# A minibinder for a molybdopterin-binding domain

The target is an oxidoreductase molybdopterin-binding domain-containing protein from Hyphomicrobiales, possibly just one domain of it.

Target sequence: MAEPGFLKLLRGALLALAVLAGAGSPLHAEEVAVLDGAVRQSLVLSEATLRSVPATAIDVDFETGKDREIGHYTGALLWSLIEKAGLVNEPGKNTALRHTLLVTGRDGYAVSLSIGELDPHYAGKAVLLAYAGGEPPLSPSRLRLLVPGDAHGGRSVRDVVRIEVK

Starting binder, 84 residues: MEARELRRAVERYERRLEELRARAERSGNPEALRYLREAMVYANLLNEQVAPGPRGFRWRVSPEGIELAIAALEELIARAEAAL

Predicted structure:
């Protein structure tokens, strides 16, 4: 049977490892969104990934529910993130147009988009995954979807946690 | 930047992108085509600033956003050219 001192040494080493592992859990581990599904490369939508595509800054004036929203937002165009991830298409002509995206927020609110809405050869809507601006201020860990050009803001998903390409 | 000046710049970018796309297609260069597809979204973003938005909710690319979109176009064109 091991001496008490040996057990204290083993427990001490295990505790140190647990403390290091806990200290290595930065803030982004809590609410990191993902872009996944029918893509060649799933994206963890970390600050580094969001900033790896060009930033876009827009001013908006749209209705959300019973209020009107006027705001300034900076983010990544969803199309740029799609090009980074790389669509996986069925064989055949124009099959990329079959894709839809399901965008889901932390509270389960979800909306859909078609690839044809995003593709600059078609509708080319400047759909933005915003990581700065607004009130309260957005951040890379608090993302909002904005669909400029919609008549109403009902597709503006707050606290985005997943973008699934179907 | 003045609206007429921006419109001329957008037209130049669109011609440049079309020429590069034709070149990338002839050479079968998927990396260049990817950068050019992405660049097109920024050209479209700038083009929306020289046309009125639809009735109802309004939006625009901010003055800062215009500069960012031009920088994005230049970077993506440079990457496409380097891939060719």
């Amino acid at each position: 049977m091991a001496e008490p001192g040996f057990l204290k040494l083993l427990r001490g080493a295990l505790l140190a490892l647990a403390v290091l592992a806990g200290a290595g859990s930065p803030l982004h581990a809590e609410e990191v969104a993902v872009l996944d599904g029918a893509v060649r490369q799933s994206l963890v939508l970390s600050e580094a990934t969001l900033r790896s595509v060009p930033a876009t800054a827009i001013d908006v004036d749209f209705e959300t529910g019973k209020d009107r929203e006027i705001g300034h937002y900076t983010g990544a165009l969803l199309w740029s993130l799609i090009e980074k991830a790389g669509l996986v298409n069925e064989p055949g002509k124009n099959t990329a147009l079959r894709h839809t995206l399901l965008v889901t927020g932390r509270d389960g609110y979800a909306v859909s988009l078609s690839i044809g809405e995003l593709d600059p050869h078609y509708a080319g809507k400047a759909v933005l995954l915003a990581y700065a601006g607004g009130e309260p201020p957005l951040s890379p860990s608090r993302l909002r979807l904005l669909v400029p050009g919609d008549a109403h803001g009902g597709r503006s998903v707050r606290d985005v946690v997943r973008i699934e390409v179907k | 930047m003045e609206a007429r000046e921006l419109r001329r710049a957008v037209e130049r970018y669109e011609r440049r992108l079309e020429e590069l796309r034709a070149r990338a297609e002839r050479s079968g260069n998927p990396e260049a085509l990817r950068y050019l597809r992405e660049a097109m979204v920024y050209a479209n973003l700038l083009n929306e600033q020289v046309a009125p938005g639809p009735r109802g909710f309004r939006w625009r690319v901010s003055p800062e956003g215009i500069e960012l979109a031009i920088a994005a176009l230049e970077e993506l064109i440079a990457r496409a050219e380097a891939a060719l």

The target's site spans a helix bearing W79, S80 and E83, a stretch from P54 into the strand at T56 to D59, and loops around P120 and P148. The binder meets it with helix 2, helix 3 and the loop between them.

All structures here are computed, as is every verdict on whether a mutation helps binding; nothing is measured. Each step mutates the parent, the best design so far.

## Helix 2 and the adjoining loop

Step 1 is E38->D + Y42->P. Binder E38 and Y42 both hydrogen-bond to target S80, and Y42 lies against target P54 and L77. Seemingly, the variant's predicted affinity is lower than the parent's. D38 sits near the like charge of target E83, P42 has no lasting contact, and binder V41 loses target L77 and W79, though new packing appears elsewhere. Charge repulsion and a proline in the helix may both contribute.

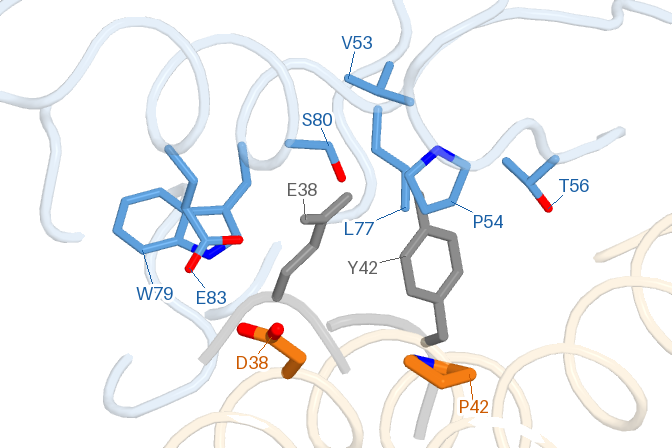
E38->D + Y42->P near target P54, S80 and E83, with old side chains gray, new ones orange and target residues blue. Dashes in these pictures mark polar contacts in a single prediction; some don't hold up in repeat predictions, and the text doesn't count them.

Step 2 is R34->Y + E38->R + R58->E. Binder R34 grazes target E83, E38 bonds to target S80, and R58 pairs backbone to backbone with target D61. Set against the parent, modelled affinity comes out far behind. No reliable pose emerges. An acid near target D61 is one suspect among the three changes.

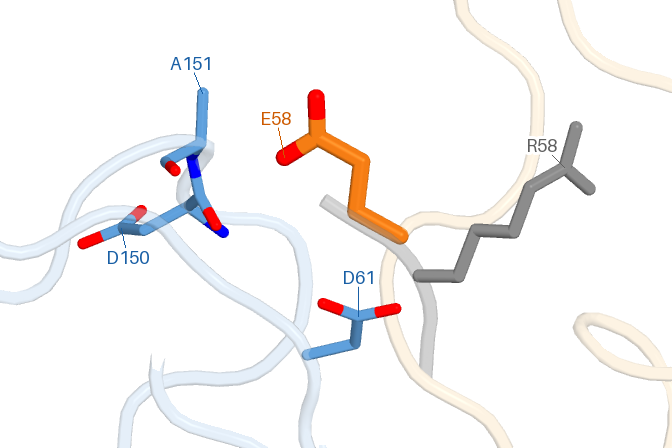
R58->E beside target D61, D150 and A151.

Step 3 is Y42->R + E48->A + F57->L + S62->K. Binder Y42 covers target P54 and L77, E48 and F57 only brush target G124 and D61 respectively, and S62 hydrogen-bonds to the backbone of target A57. Predicted affinity after these mutations: sharply reduced. The binder cannot be placed with confidence, perhaps because long, charged side chains fit poorly at 42 and 62.

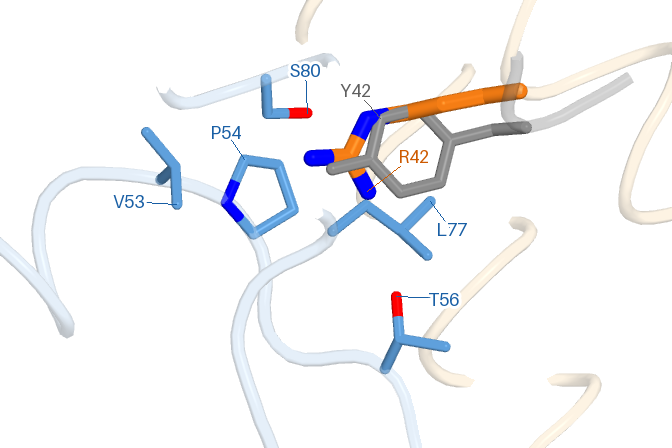
Y42->R, laid onto the parent's pose, near target P54, L77 and S80.

Step 4 is R34->S + R58->K. Binder R34 has only a glancing contact with target E83, and R58 has its backbone bond to target D61. With this pair, predicted affinity rises, and the variant becomes the parent. S34 hydrogen-bonds to target E83, while K58 keeps the backbone bond. The serine's new bond is a plausible cause, though neither mutation is tested alone.

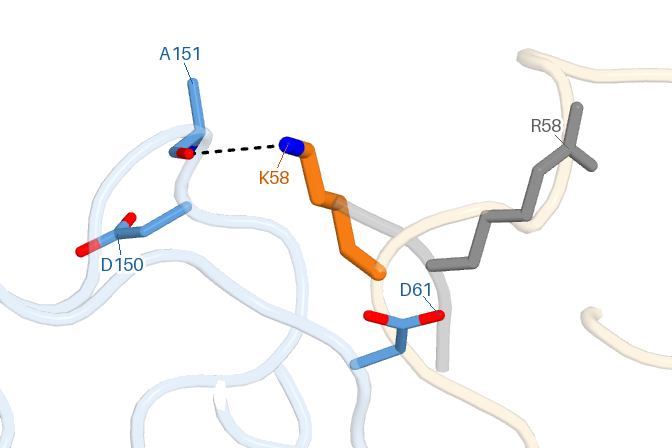
R58->K beside target D61, D150 and A151.

Step 5 is E38->L + Y42->F + R60->M + G65->E. Binder E38 and Y42 share target S80, R60 has a backbone bond and a salt bridge to target D59, and G65 skims target A57. If the binder takes these mutations, its complex is expected to form much less readily. There is no trustworthy pose to inspect. Several polar side-chain groups vanish at once, and E65 may crowd the target strand.

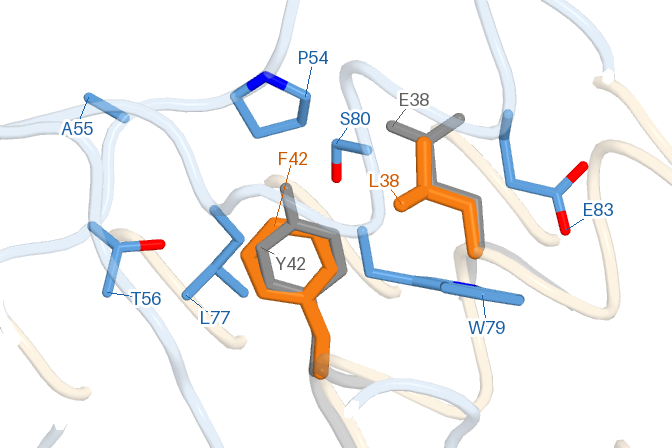
Y42->F + E38->L, laid onto the parent's pose, near target L77, S80 and E83.

## Along the target strand

Step 6 is S34->A + E38->Q + S62->A. Binder S34, E38 and S62 hydrogen-bond to target E83, S80 and A57, respectively. The variant appears to have lower computed affinity than the parent. A34 scarcely reaches target E83, and Q38 rests on E83 instead of S80. A62 keeps its backbone pairing and nestles against target A57 and I58. A new bond from binder E64 to target H72 apparently fails to repay the hydrogen bonds lost.

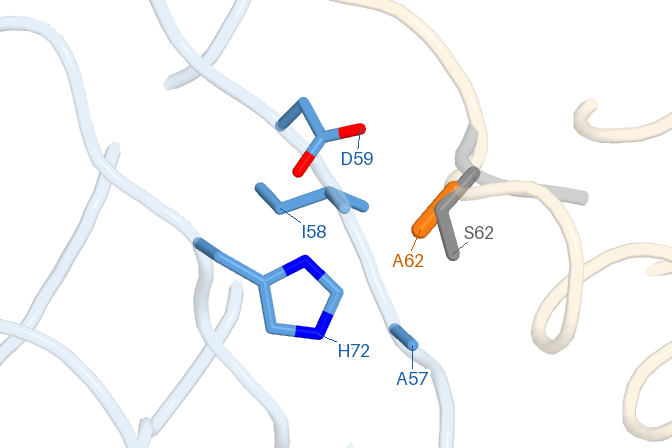
S62->A beside target A57, I58 and D59.

Step 7 is W59->V alone. Binder W59 lies on target I58, V60 and P148. Its replacement comes out ahead in predicted affinity and is carried forward. V59 still touches target I58 and P148, but the pose shifts. Binder M40 gains target H121, and the K58 backbone trades target D61 for G149. The salt bridge from binder R60 and the backbone pairing of binder S62 are lost. A smaller hydrophobic side chain probably lets the binder settle into a better overall fit.

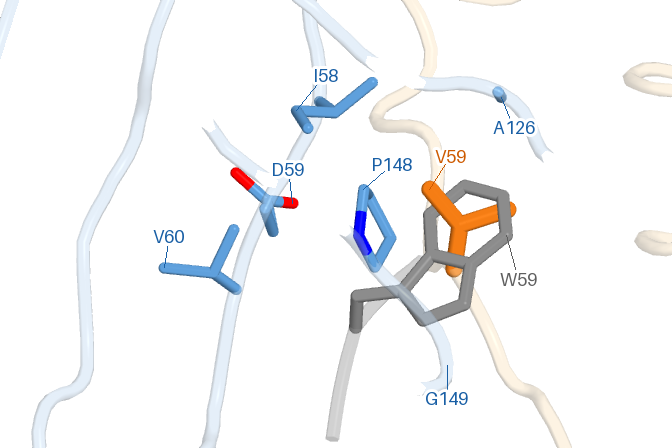
W59->V among target I58, V60 and P148.

Step 8 is E38->K + R60->Y + E64->R + L68->A. Binder E38 bonds to target S80 and R60 to the backbone of target D59; E64 lightly touches target H72, and L68 target A55 to A57. Computed affinity after the change: greatly reduced. The model finds no convincing arrangement, so contacts cannot show which mutation is responsible.

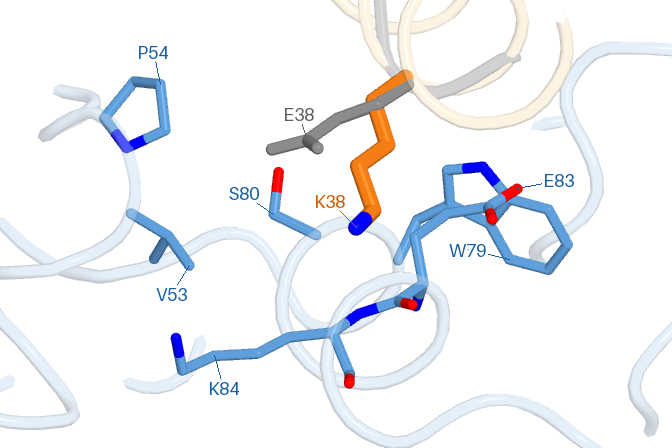
E38->K, laid onto the parent's pose, near target S80, E83 and K84.

## The loop and helix 3

Step 9 is V59->S + E64->F + A72->E. Binder V59 sits against target I58 and P148, E64 grazes target H72, and A72 rests on target P54. With the binder so modified, predicted affinity falls steeply, and its placement becomes uncertain. Putting polar groups at two nonpolar contacts is a likely cost.

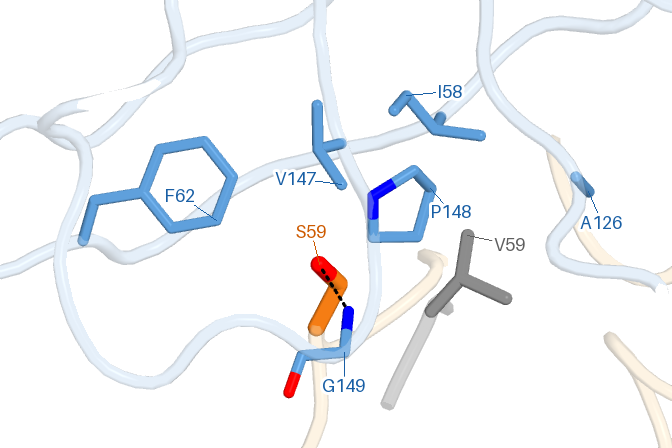
V59->S near target I58, A126 and P148.

Step 10 is L68->V + A72->S. Binder L68 brushes target A55, T56 and A57, and A72 meets target P54. With these mutations, the complex is predicted to form far less readily, and no dependable pose results. Valine has less reach than leucine, serine is more polar than alanine, and both favor helices less, which may loosen helix 3 on the target.

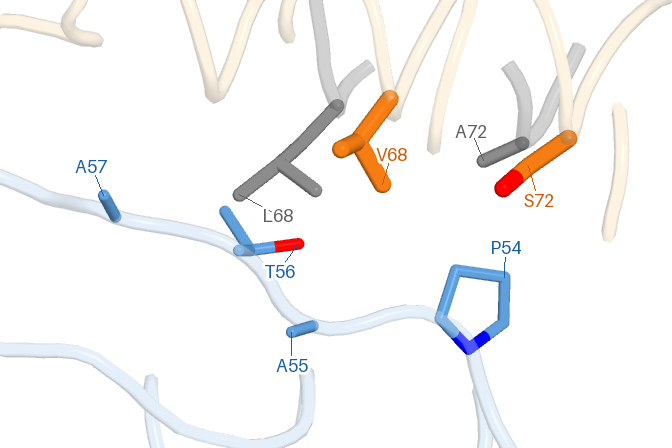
L68->V + A72->S along target P54 to A57.

## The face toward target S80 and E83

Step 11 is A22->R + S34->M + E38->Q + K58->R. Binder A22 has no regular target contact, S34 and E38 bond to target E83 and S80, and K58 pairs with the backbone of target G149. Modelled affinity seems lower than the parent's. R22 remains uninvolved, M34 hardly meets target E83, and Q38 leans on it. R58 keeps G149 and adds a bond to the backbone of target A123, while binder Y42 gains one to that of target P54. As in step 6, the hydrogen bonds at 34 and 38 disappear together, which may outweigh the gains.

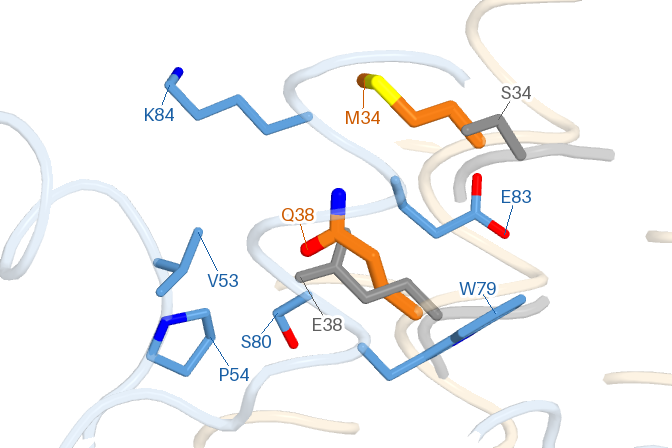
E38->Q + S34->M near target S80, E83 and K84.

Step 12 is R37->K + Y42->T. Binder R37 lies along target E83 and forms a salt bridge with it, and Y42 contacts target P54, L77 and S80. Against the parent, predicted affinity comes out well behind, with no credible pose. Lysine keeps the charge but lacks arginine's broad bonding group, and short, branched threonine may fall short of the target.

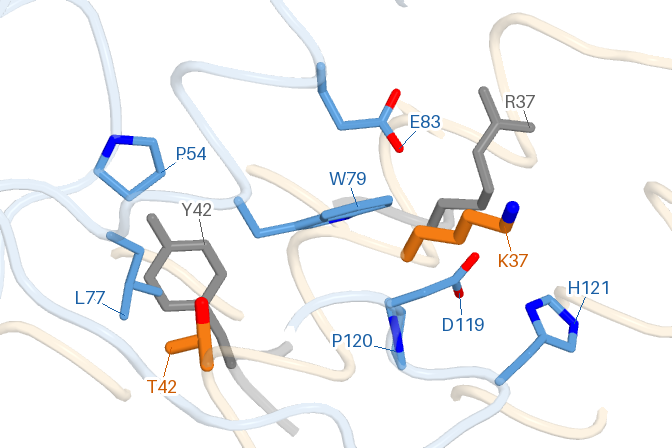
R37->K + Y42->T near target L77, E83 and H121.

Step 13 is E38->M + Y42->Q + V61->L + G65->A. Binder E38 and Y42 hydrogen-bond to target S80, V61 touches target I58, and G65 skims target A57. Predicted affinity after the four mutations: improved, making this the parent. M38 lies across target S80 and E83, Q42 hydrogen-bonds to target T56, L61 stays on I58, and A65 fits against A57. Helix 3 also engages further, with binder L68 on target T56, L76 on target P54, and R79 bonded to the backbone of target S52. Binder K58 loses its bond to target G149. The broader packing probably helps, but the credit belongs to the set.

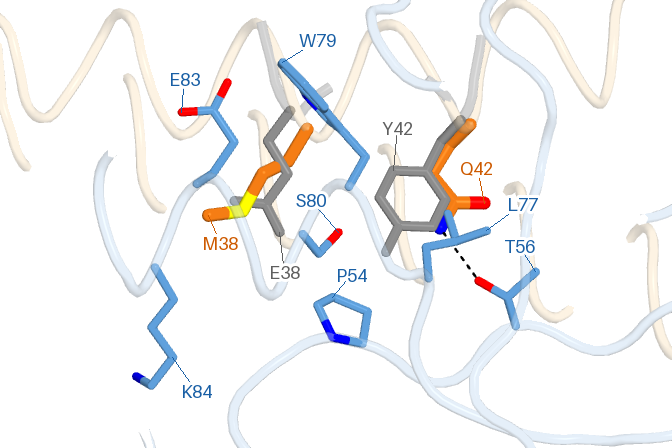
E38->M + Y42->Q near target T56, S80 and E83.

## The edge near target G149, and positions off the interface

Step 14 is A43->L + F57->R + K58->R. Binder A43 makes no consistent target contact, F57 rests on target G149, and K58 just reaches target D59 and G149. Through these mutations, computed affinity rises, and all three are kept. R57 spans target G149 and A151, whereas L43 and R58 have no stable target contact. R57's added reach may help, though the contacts explain little.

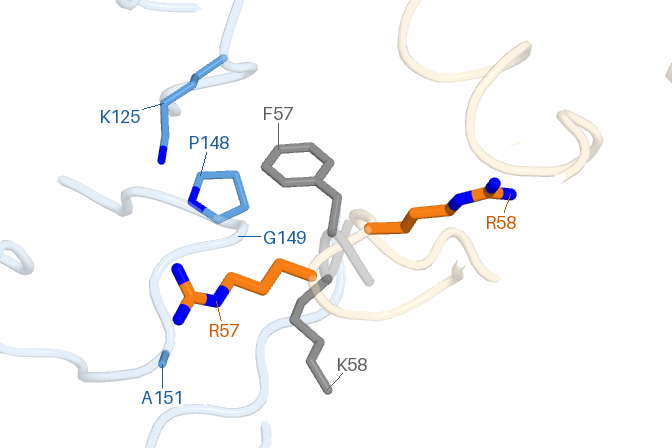
F57->R + K58->R near target P148, G149 and A151.

Step 15 is E19->R + P52->S. Neither binder residue holds a contact with the target. If the binder takes both mutations, its complex is expected to form about as readily, so the parent stays. R19 and S52 are also out of contact, which probably explains the indifference.

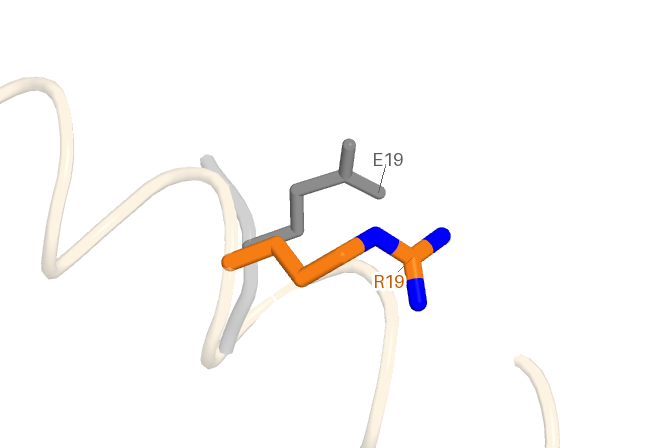
E19->R, with no target residue close enough to draw.

## What the target wants

The best design comes from step 14, with a confidently modelled interface and a predicted affinity far above that of the start. It carries R34->S + E38->M + Y42->Q + A43->L + F57->R + W59->V + V61->L + G65->A, with position 58 back to arginine.

Final binder: MEARELRRAVERYERRLEELRARAERSGNPEALSYLRMAMVQLNLLNEQVAPGPRGRRVRLSPEAIELAIAALEELIARAEAAL

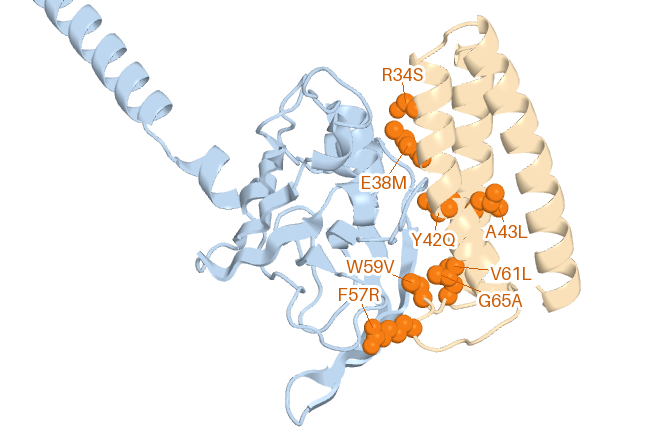
The final complex, target pale blue and binder pale orange, with side chains that differ from the start as orange spheres.

On binder helix 2, the predictions favor a small hydrogen-bond donor at 34 and arginine at 37, both facing target E83. They favor methionine at 38, over target S80 and E83, with glutamine at 42 reaching target T56. Binder M40, V41 and L45, never varied, supply nonpolar contact across target L77, W79, P120, H121 and A126.

In the binder loop, they favor valine over tryptophan at 59, against target I58 and P148, alongside L61 on I58, R57 on target G149 and A151, and R60 pairing with the backbone of target D59. On helix 3, they favor alanines at 65 and 72 and leucines at 68 and 76, covering target P54 to A57.

The predictions argue against proline in helix 2, aspartate or a positive charge at 38, polar residues at 59 or 72, and a shorter side chain at 68. Only position 59 is ever mutated alone, so most of these preferences are inferred from combinations.